# Reading a minibinder's interface with a putative zinc protease domain

The target is a putative ATP-dependent zinc protease domain-containing protein from Alphaproteobacteria, and the chain shown may be just one domain of it. The site spans strands, loops and helical segments, which a 63-residue minibinder faces with its four strands.

Target sequence: MSASAKRLIVGWQEWVSLPELGLPALKAKIDTGAKTSALDTHSLEPFDTSRRPRVRFHVRPCPEAPELEVPVSADIFDRREVVSSNGVSELRYVISTHLSIGGRQWPIEVTLANREHMAYRMLIGRQAIRTGLLVDCRASFCQPRLSYDLYDGIGRTA

Starting binder: MLVYTFEYKGALVEIFIKKVDDLYRLFVLIYKDDKAKYAKGKFLKTEEEALEEAKRIIEKYLN

In silico complex, binder last:
């Protein structure tokens, strides 16, 4: 851990971004009981390119507006057996992507869950909680707020 | 993947440039005044083009 004064205080829930996946705003719950982060997905399908195995899927970042649906593709980092919240073991694809919170970013591993009944599409596990993060379990949204309006796109981008 | 983070005109700016095959994809996040903006760029041929496009997006948003 760097000894810099760059410790980031997060609450038990925060707005986060997964920018390279096209997910600029997700409400995430900090889940210190889990090692690996999880992203709620649907329509998940593996596929191969000539170079490496990939996965494509969809994410609905806003529970209250399920018509907002983001297609995502990513390289498969790993396949990992996880025990879901209902106690059932399942094999999940894992991707590696950058997490951004409060202007800080680092690569994390994310398991791709089948659609779960949760208010939070994103769970942030211990692997993603770096030694430079402090979790204040009594607080929410210590870092900048994001808006689902970010999915409308901005300006000149396709 | 290249990541740049810096302050500019009172904003905190994050630039992500990912190489996909032989092309580059740009993502920009800009935080200012408790608000954020996000831009996802087209595929570009070079890293330098992606950086120039990022600069253009940043200047337009922050004027």
């Amino acid at each position: 851990m760097s000894a810099s004064a760059k410790r980031l205080i997060v609450g038990w829930q925060e707005w986060v971004s997964l920018p390279e996946l096209g997910l600029p705003a997700l409400k995430a719950k900090i889940d210190t009981g889990a090692k690996t982060s999880a992203l709620d997905t649907h329509s998940l399908e593996p596929f191969d390119t000539s170079r490496r195995p990939r996965v494509r899927f969809h994410v609905r970042p806003c529970p209250e507006a399920p018509e907002l649906e983001v297609p995502v593709s990513a390289d498969i980092f790993d396949r990992r057996e996880v025990v879901s919240s209902n106690g059932v073991s399942e094999l999940r694809y894992v991707i590696s992507t950058h997490l951004s919170i409060g202007g800080r970013q680092w690569p994390i591993e994310v398991t791709l869950a089948n659609r779960e009944h949760m208010a939070y599409r994103m769970l942030i596990g211990r692997q993603a909680i770096r030694t430079g993060l402090l979790v204040d379990c009594r607080a929410s949204f210590c870092q900048p707020r994001l808006s689902y309006d970010l999915y409308d796109g901005i300006g000149r981008t396709a | 993947m290249l990541v740049y983070t810096f302050e500019y005109k009172g904003a905190l700016v994050e630039i992500f440039i990912k190489k996909v095959d032989d092309l580059y994809r740009l993502f920009v996040l800009i935080y200012k005044d408790d608000k954020a903006k996000y831009a996802k760029g087209k595929f570009l041929k070079t890293e330098e083009e992606a950086l120039e496009e990022a600069k253009r997006i940043i200047e337009k948003y922050l004027n």

Every structure and binding change here comes from a computer model that scores predicted interfaces, not from measurement. Each trial mutates the reference, meaning the best design so far, and is compared with it.

## The third strand and its neighbours

What follows from L29S with K42V, when binder Leu29 only grazes target Ser17 and Ser100, and binder Lys42 has no lasting contact?

Prediction: binding is much weaker, and the binder has no reliable placement. Leucine may supply nonpolar bulk that supports the binding face, though the two mutations cannot be separated.

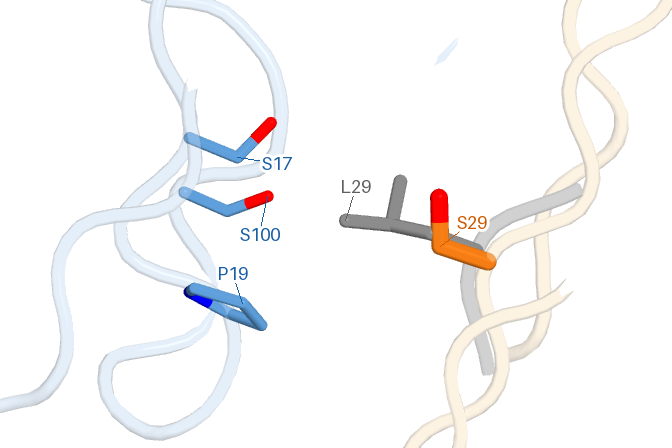
L29S is overlaid on the earlier pose near target Ser17, Pro19 and Ser100, with the old side chain gray, the new one orange and target residues blue. Only one of the repeated predictions is pictured each time, with dashes for its possible hydrogen bonds; only those that persist from model to model count as bonds in the text.

Binder Tyr31 rests against target Pro144 and Leu146. What does Y31D do?

Prediction: binding is greatly reduced, with no dependable pose. A short, charged aspartate probably cannot cover these nonpolar residues as a ring does.

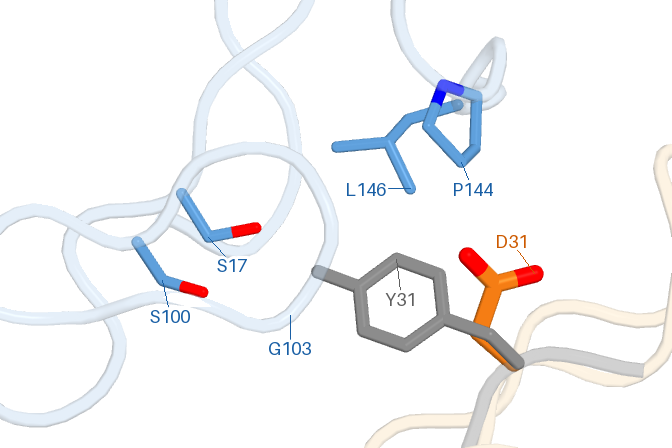
Y31D is overlaid on the earlier pose near target Ser100, Pro144 and Leu146.

On the binder's first two strands, Val3 touches target Gln105, and Phe16 touches both Gln105 and Pro19. What about V3T with F16A?

Prediction: the pair is far inferior by the score, and its placement is uncertain. Losing the ring plausibly leaves a gap over Pro19, although V3T may contribute.

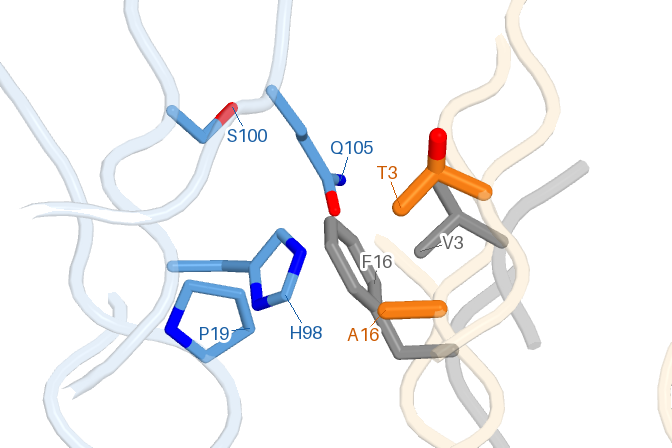
F16A and V3T appear with target Pro19, His98, Ser100 and Gln105.

How does Y31S, replacing the ring against target Pro144 and Leu146, fare alongside R56W, at a binder helix position with no regular target contact?

Prediction: binding is weaker, and no clear pose emerges. Serine is uncharged, so the missing ring may be the common problem at position 31, but R56W clouds the comparison.

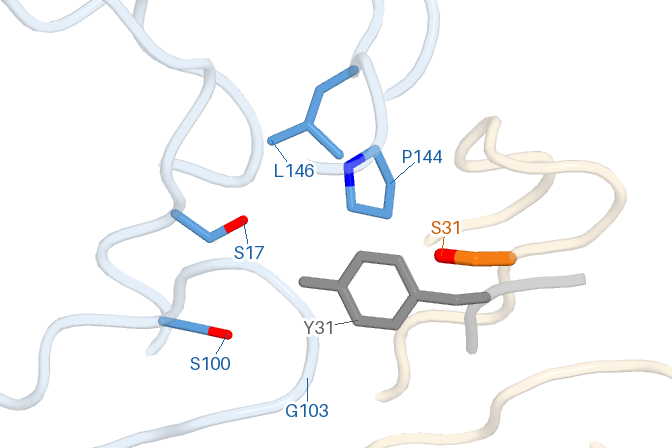
Y31S appears with target Ser100, Pro144 and Leu146.

## Across the sheet, from target Gln105 to Pro19

Binder Thr5, on the first strand, hydrogen-bonds to target Gln105. What happens with T5Q?

Prediction: binding is greatly improved, and this variant replaces the starting design as the reference. Gln5 keeps that bond and adds one to the backbone of target Gly103, probably because its amide reaches farther than threonine's hydroxyl. Other contacts rearrange: binder Asp22 gains a salt bridge to target Arg51 and binder Tyr31 a hydrogen bond to target Ser100, while binder Val3 leaves Gln105.

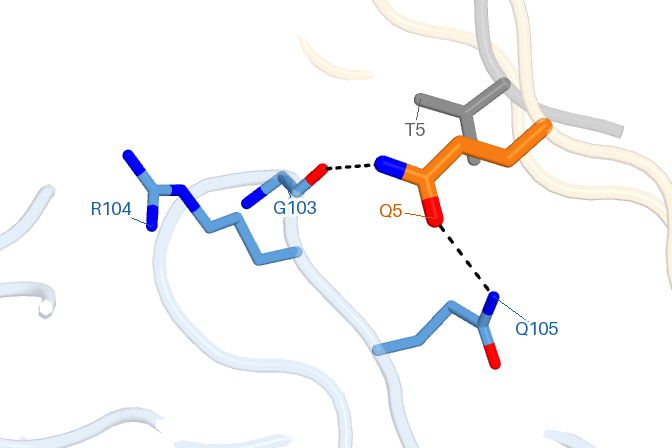
T5Q is shown beside target Gly103, Arg104 and Gln105.

Binder Phe16 now lies against target Pro19, His98 and Gln105. How does F16Q compare?

Prediction: binding is far weaker, without a trustworthy pose. This single mutation shows that Phe16 matters in itself, presumably because a flexible, polar amide cannot reproduce its broad nonpolar face.

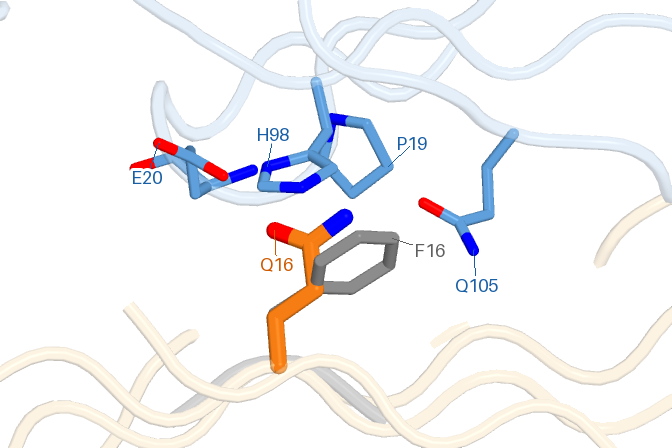
F16Q is overlaid on the earlier pose near target Pro19, His98 and Gln105.

On the fourth strand, binder Tyr38 hydrogen-bonds to the backbone of target Pro19 and nestles against Pro19, Pro24 and Ile154. What comes of Y38A?

Prediction: binding is sharply reduced, and the model cannot place the binder with confidence. Alanine lacks both the ring and the hydroxyl, and either loss could be responsible.

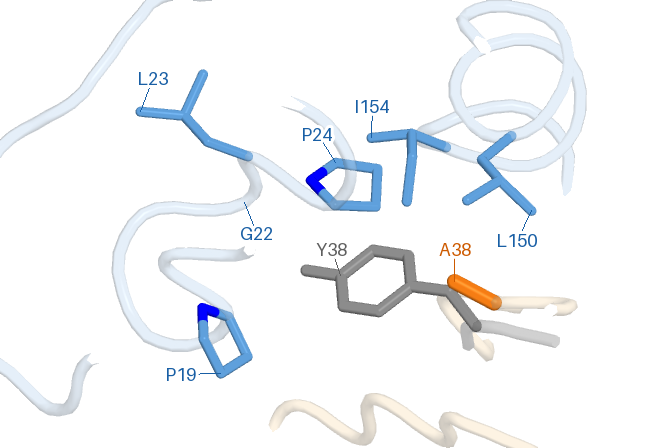
Y38A is shown with target Pro19, Pro24 and Ile154.

Binder Glu14, on the second strand, hydrogen-bonds to target Ser100 and leans on Gln105. What is the effect of E14L?

Prediction: the variant is inferior by the score. Leu14 still meets Gln105 but cannot bond to Ser100, suggesting that this position needs a polar tip.

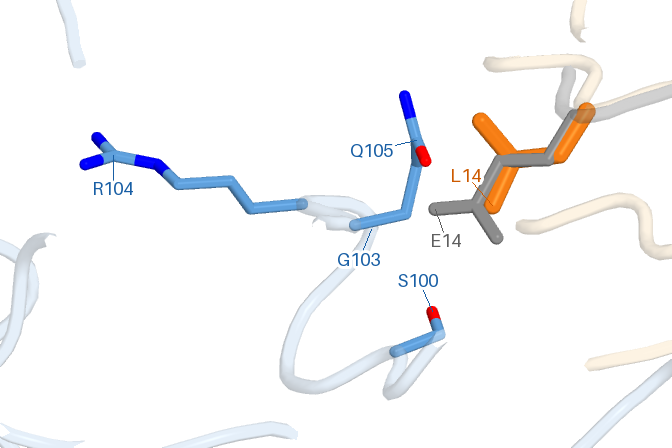
E14L appears beside target Ser100 and Gln105.

## The amino terminus and the middle strands

The binder's Met1 lies against target Glu20. What does M1S change?

Prediction: binding is stronger, and M1S joins T5Q in the reference. Ser1 hydrogen-bonds to Glu20, so a small polar residue seems to suit this carboxylate better than a greasy chain. Binder Phe16 also gains contact with Glu20, while binder Val3 and Glu14 return to target Gln105 and Gly103, respectively.

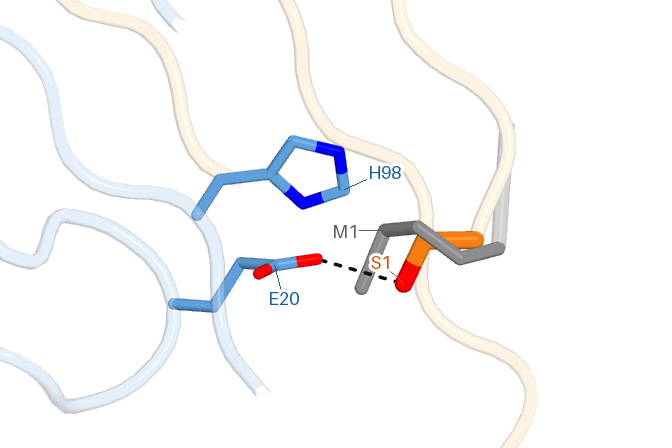
M1S is shown with target Glu20 and His98.

Binder Glu14 and Tyr31 both hydrogen-bond to target Ser100; the former also touches target Gly103 and Gln105, the latter Gly102 and Gly103. What if E14Q and Y31F come together?

Prediction: binding is improved, and both mutations enter the reference. Gln14 retains the Ser100 bond and the Gln105 contact, Phe31 only brushes target Ser100 and Leu146, and binder Leu29 settles against target Pro19. Shedding a charge and a hydroxyl may make this patch easier to bury away from water, but neither mutation can be credited alone.

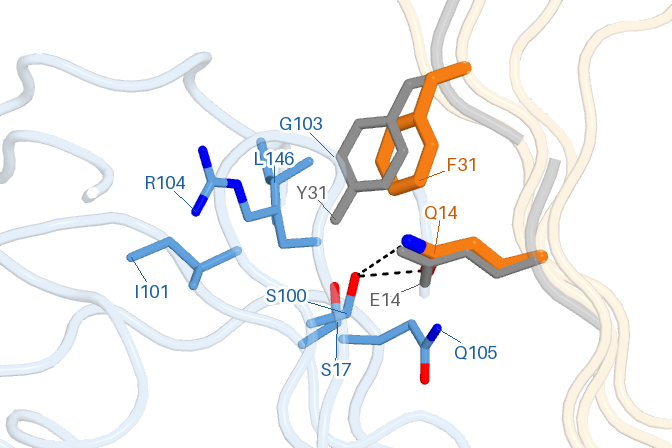
E14Q and Y31F appear with target Ser100, Gly103, Gln105 and Leu146.

Binder Phe16 now meets target Pro19, Glu20, His98 and Gln105, while Lys40, on the binder's fourth strand, has no consistent partner. How does F16M with K40L fare?

Prediction: the pair is far inferior by the score, with its pose unresolved. K40L may play a part, but alongside the alanine and glutamine results, this suggests that position 16 needs a flat ring as well as nonpolar character.

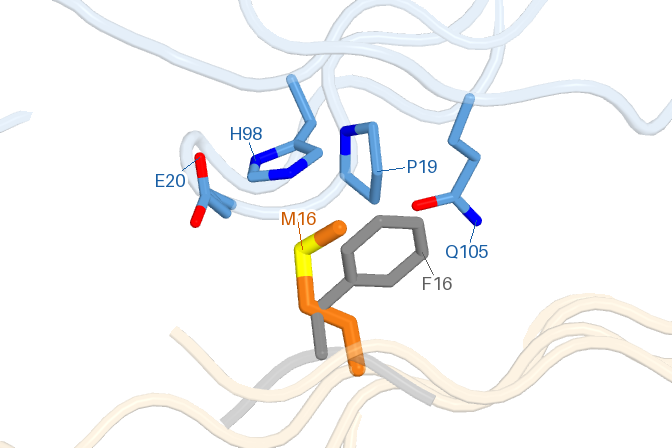
F16M is shown among target Pro19, Glu20, His98 and Gln105.

With binder Leu29 resting on target Pro19 from the third strand, what does L29Y bring?

Prediction: binding is much reduced. Tyr29 touches target Ser17, Pro19 and Pro24, but the binder shifts and its Asp22 loses the salt bridge to target Arg51. The ring is probably too large for this space, making its new contacts at the expense of the overall fit.

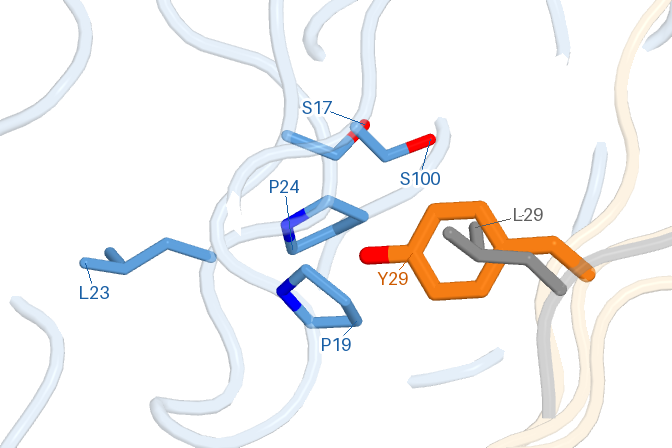
L29Y appears with target Ser17, Pro19 and Pro24.

## The helix and the rim

Glu53, in the binder's helix, makes no sustained contact with the target. What does E53M do?

Prediction: binding is essentially unchanged, and the reference stays. Met53 finds no partner either, which likely explains the indifference.

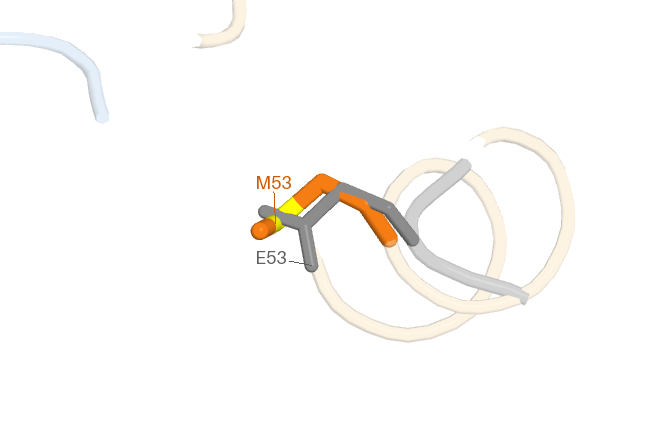
E53M is shown with no target residue near enough to draw.

On the second strand, binder Lys18 now just skims target Glu20, as binder Val20 does target Arg54. What results from K18I with V20W?

Prediction: binding is far weaker. The binder adopts a different pose, with Ile18 against target Gly22 and Trp20 against target Pro71. The added hydrophobic surface may encourage a poorer arrangement, though each mutation's share is unknown.

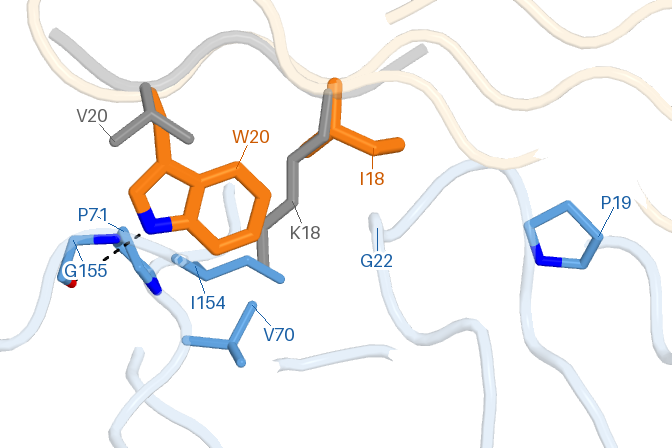
V20W and K18I appear near target Gly22 and Pro71, with the old binder overlaid on the new pose.

From a binder loop, Asp22 forms a salt bridge with target Arg51. What happens when D22N removes the charge?

Prediction: binding is about the same, so the reference keeps aspartate. Asn22 holds no stable contact, which suggests that the bridge contributes little.

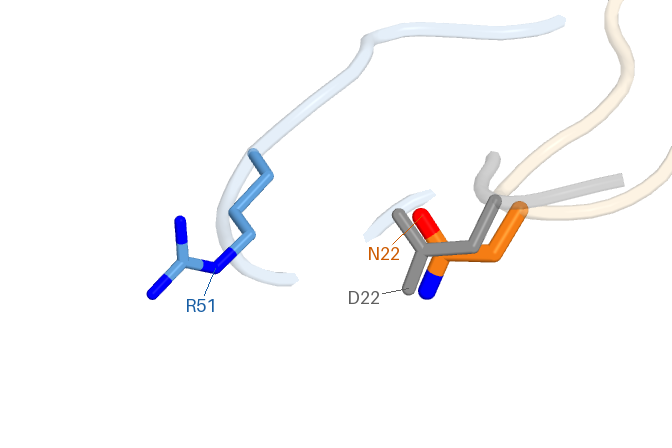
D22N is shown with target Arg51.

And what if D22K reverses the charge of binder Asp22, the partner of target Arg51?

Prediction: binding is again effectively unchanged, and the reference stands. Lys22 makes only glancing contact with Arg51. Water and flexible side chains may soften both attraction and repulsion here.

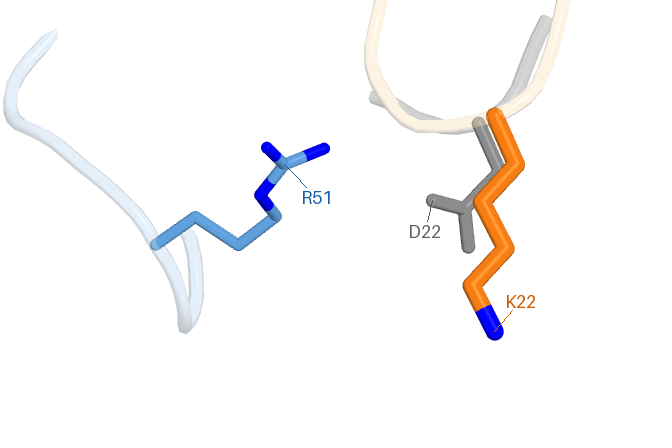
D22K is shown with target Arg51.

## The whole interface

The best design carries M1S, T5Q, E14Q and Y31F. Its predicted binding is far stronger than the starting design's, and its interface is modelled with confidence.

Final binder: SLVYQFEYKGALVQIFIKKVDDLYRLFVLIFKDDKAKYAKGKFLKTEEEALEEAKRIIEKYLN

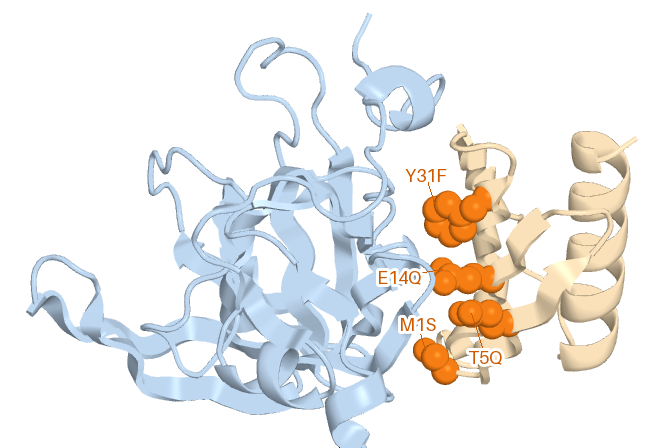
The final complex shows the target in pale blue, the binder in pale orange and the side chains changed from the start as orange spheres.

The predictions favor aromatic rings around target Pro19: binder Phe16, which also covers target His98 and Gln105, and binder Tyr38, which adds a backbone hydrogen bond. Binder Phe27 lies there too but is untested. Binder position 29 appears to suit a medium-sized nonpolar side chain, and position 31 a ring that need not carry a hydroxyl.

Around that core, they favor neutral hydrogen-bonding residues on the binder: Gln5 for target Gly103 and Gln105, Ser1 for target Glu20, and Gln14, tested only with Phe31, for target Ser100. Binder positions 22 and 53 tolerate the mutations tried. The predictions argue against removing the rings at 16, 31 or 38, putting tyrosine at 29, making 14 nonpolar, or adding hydrophobic bulk at 18 and 20 together.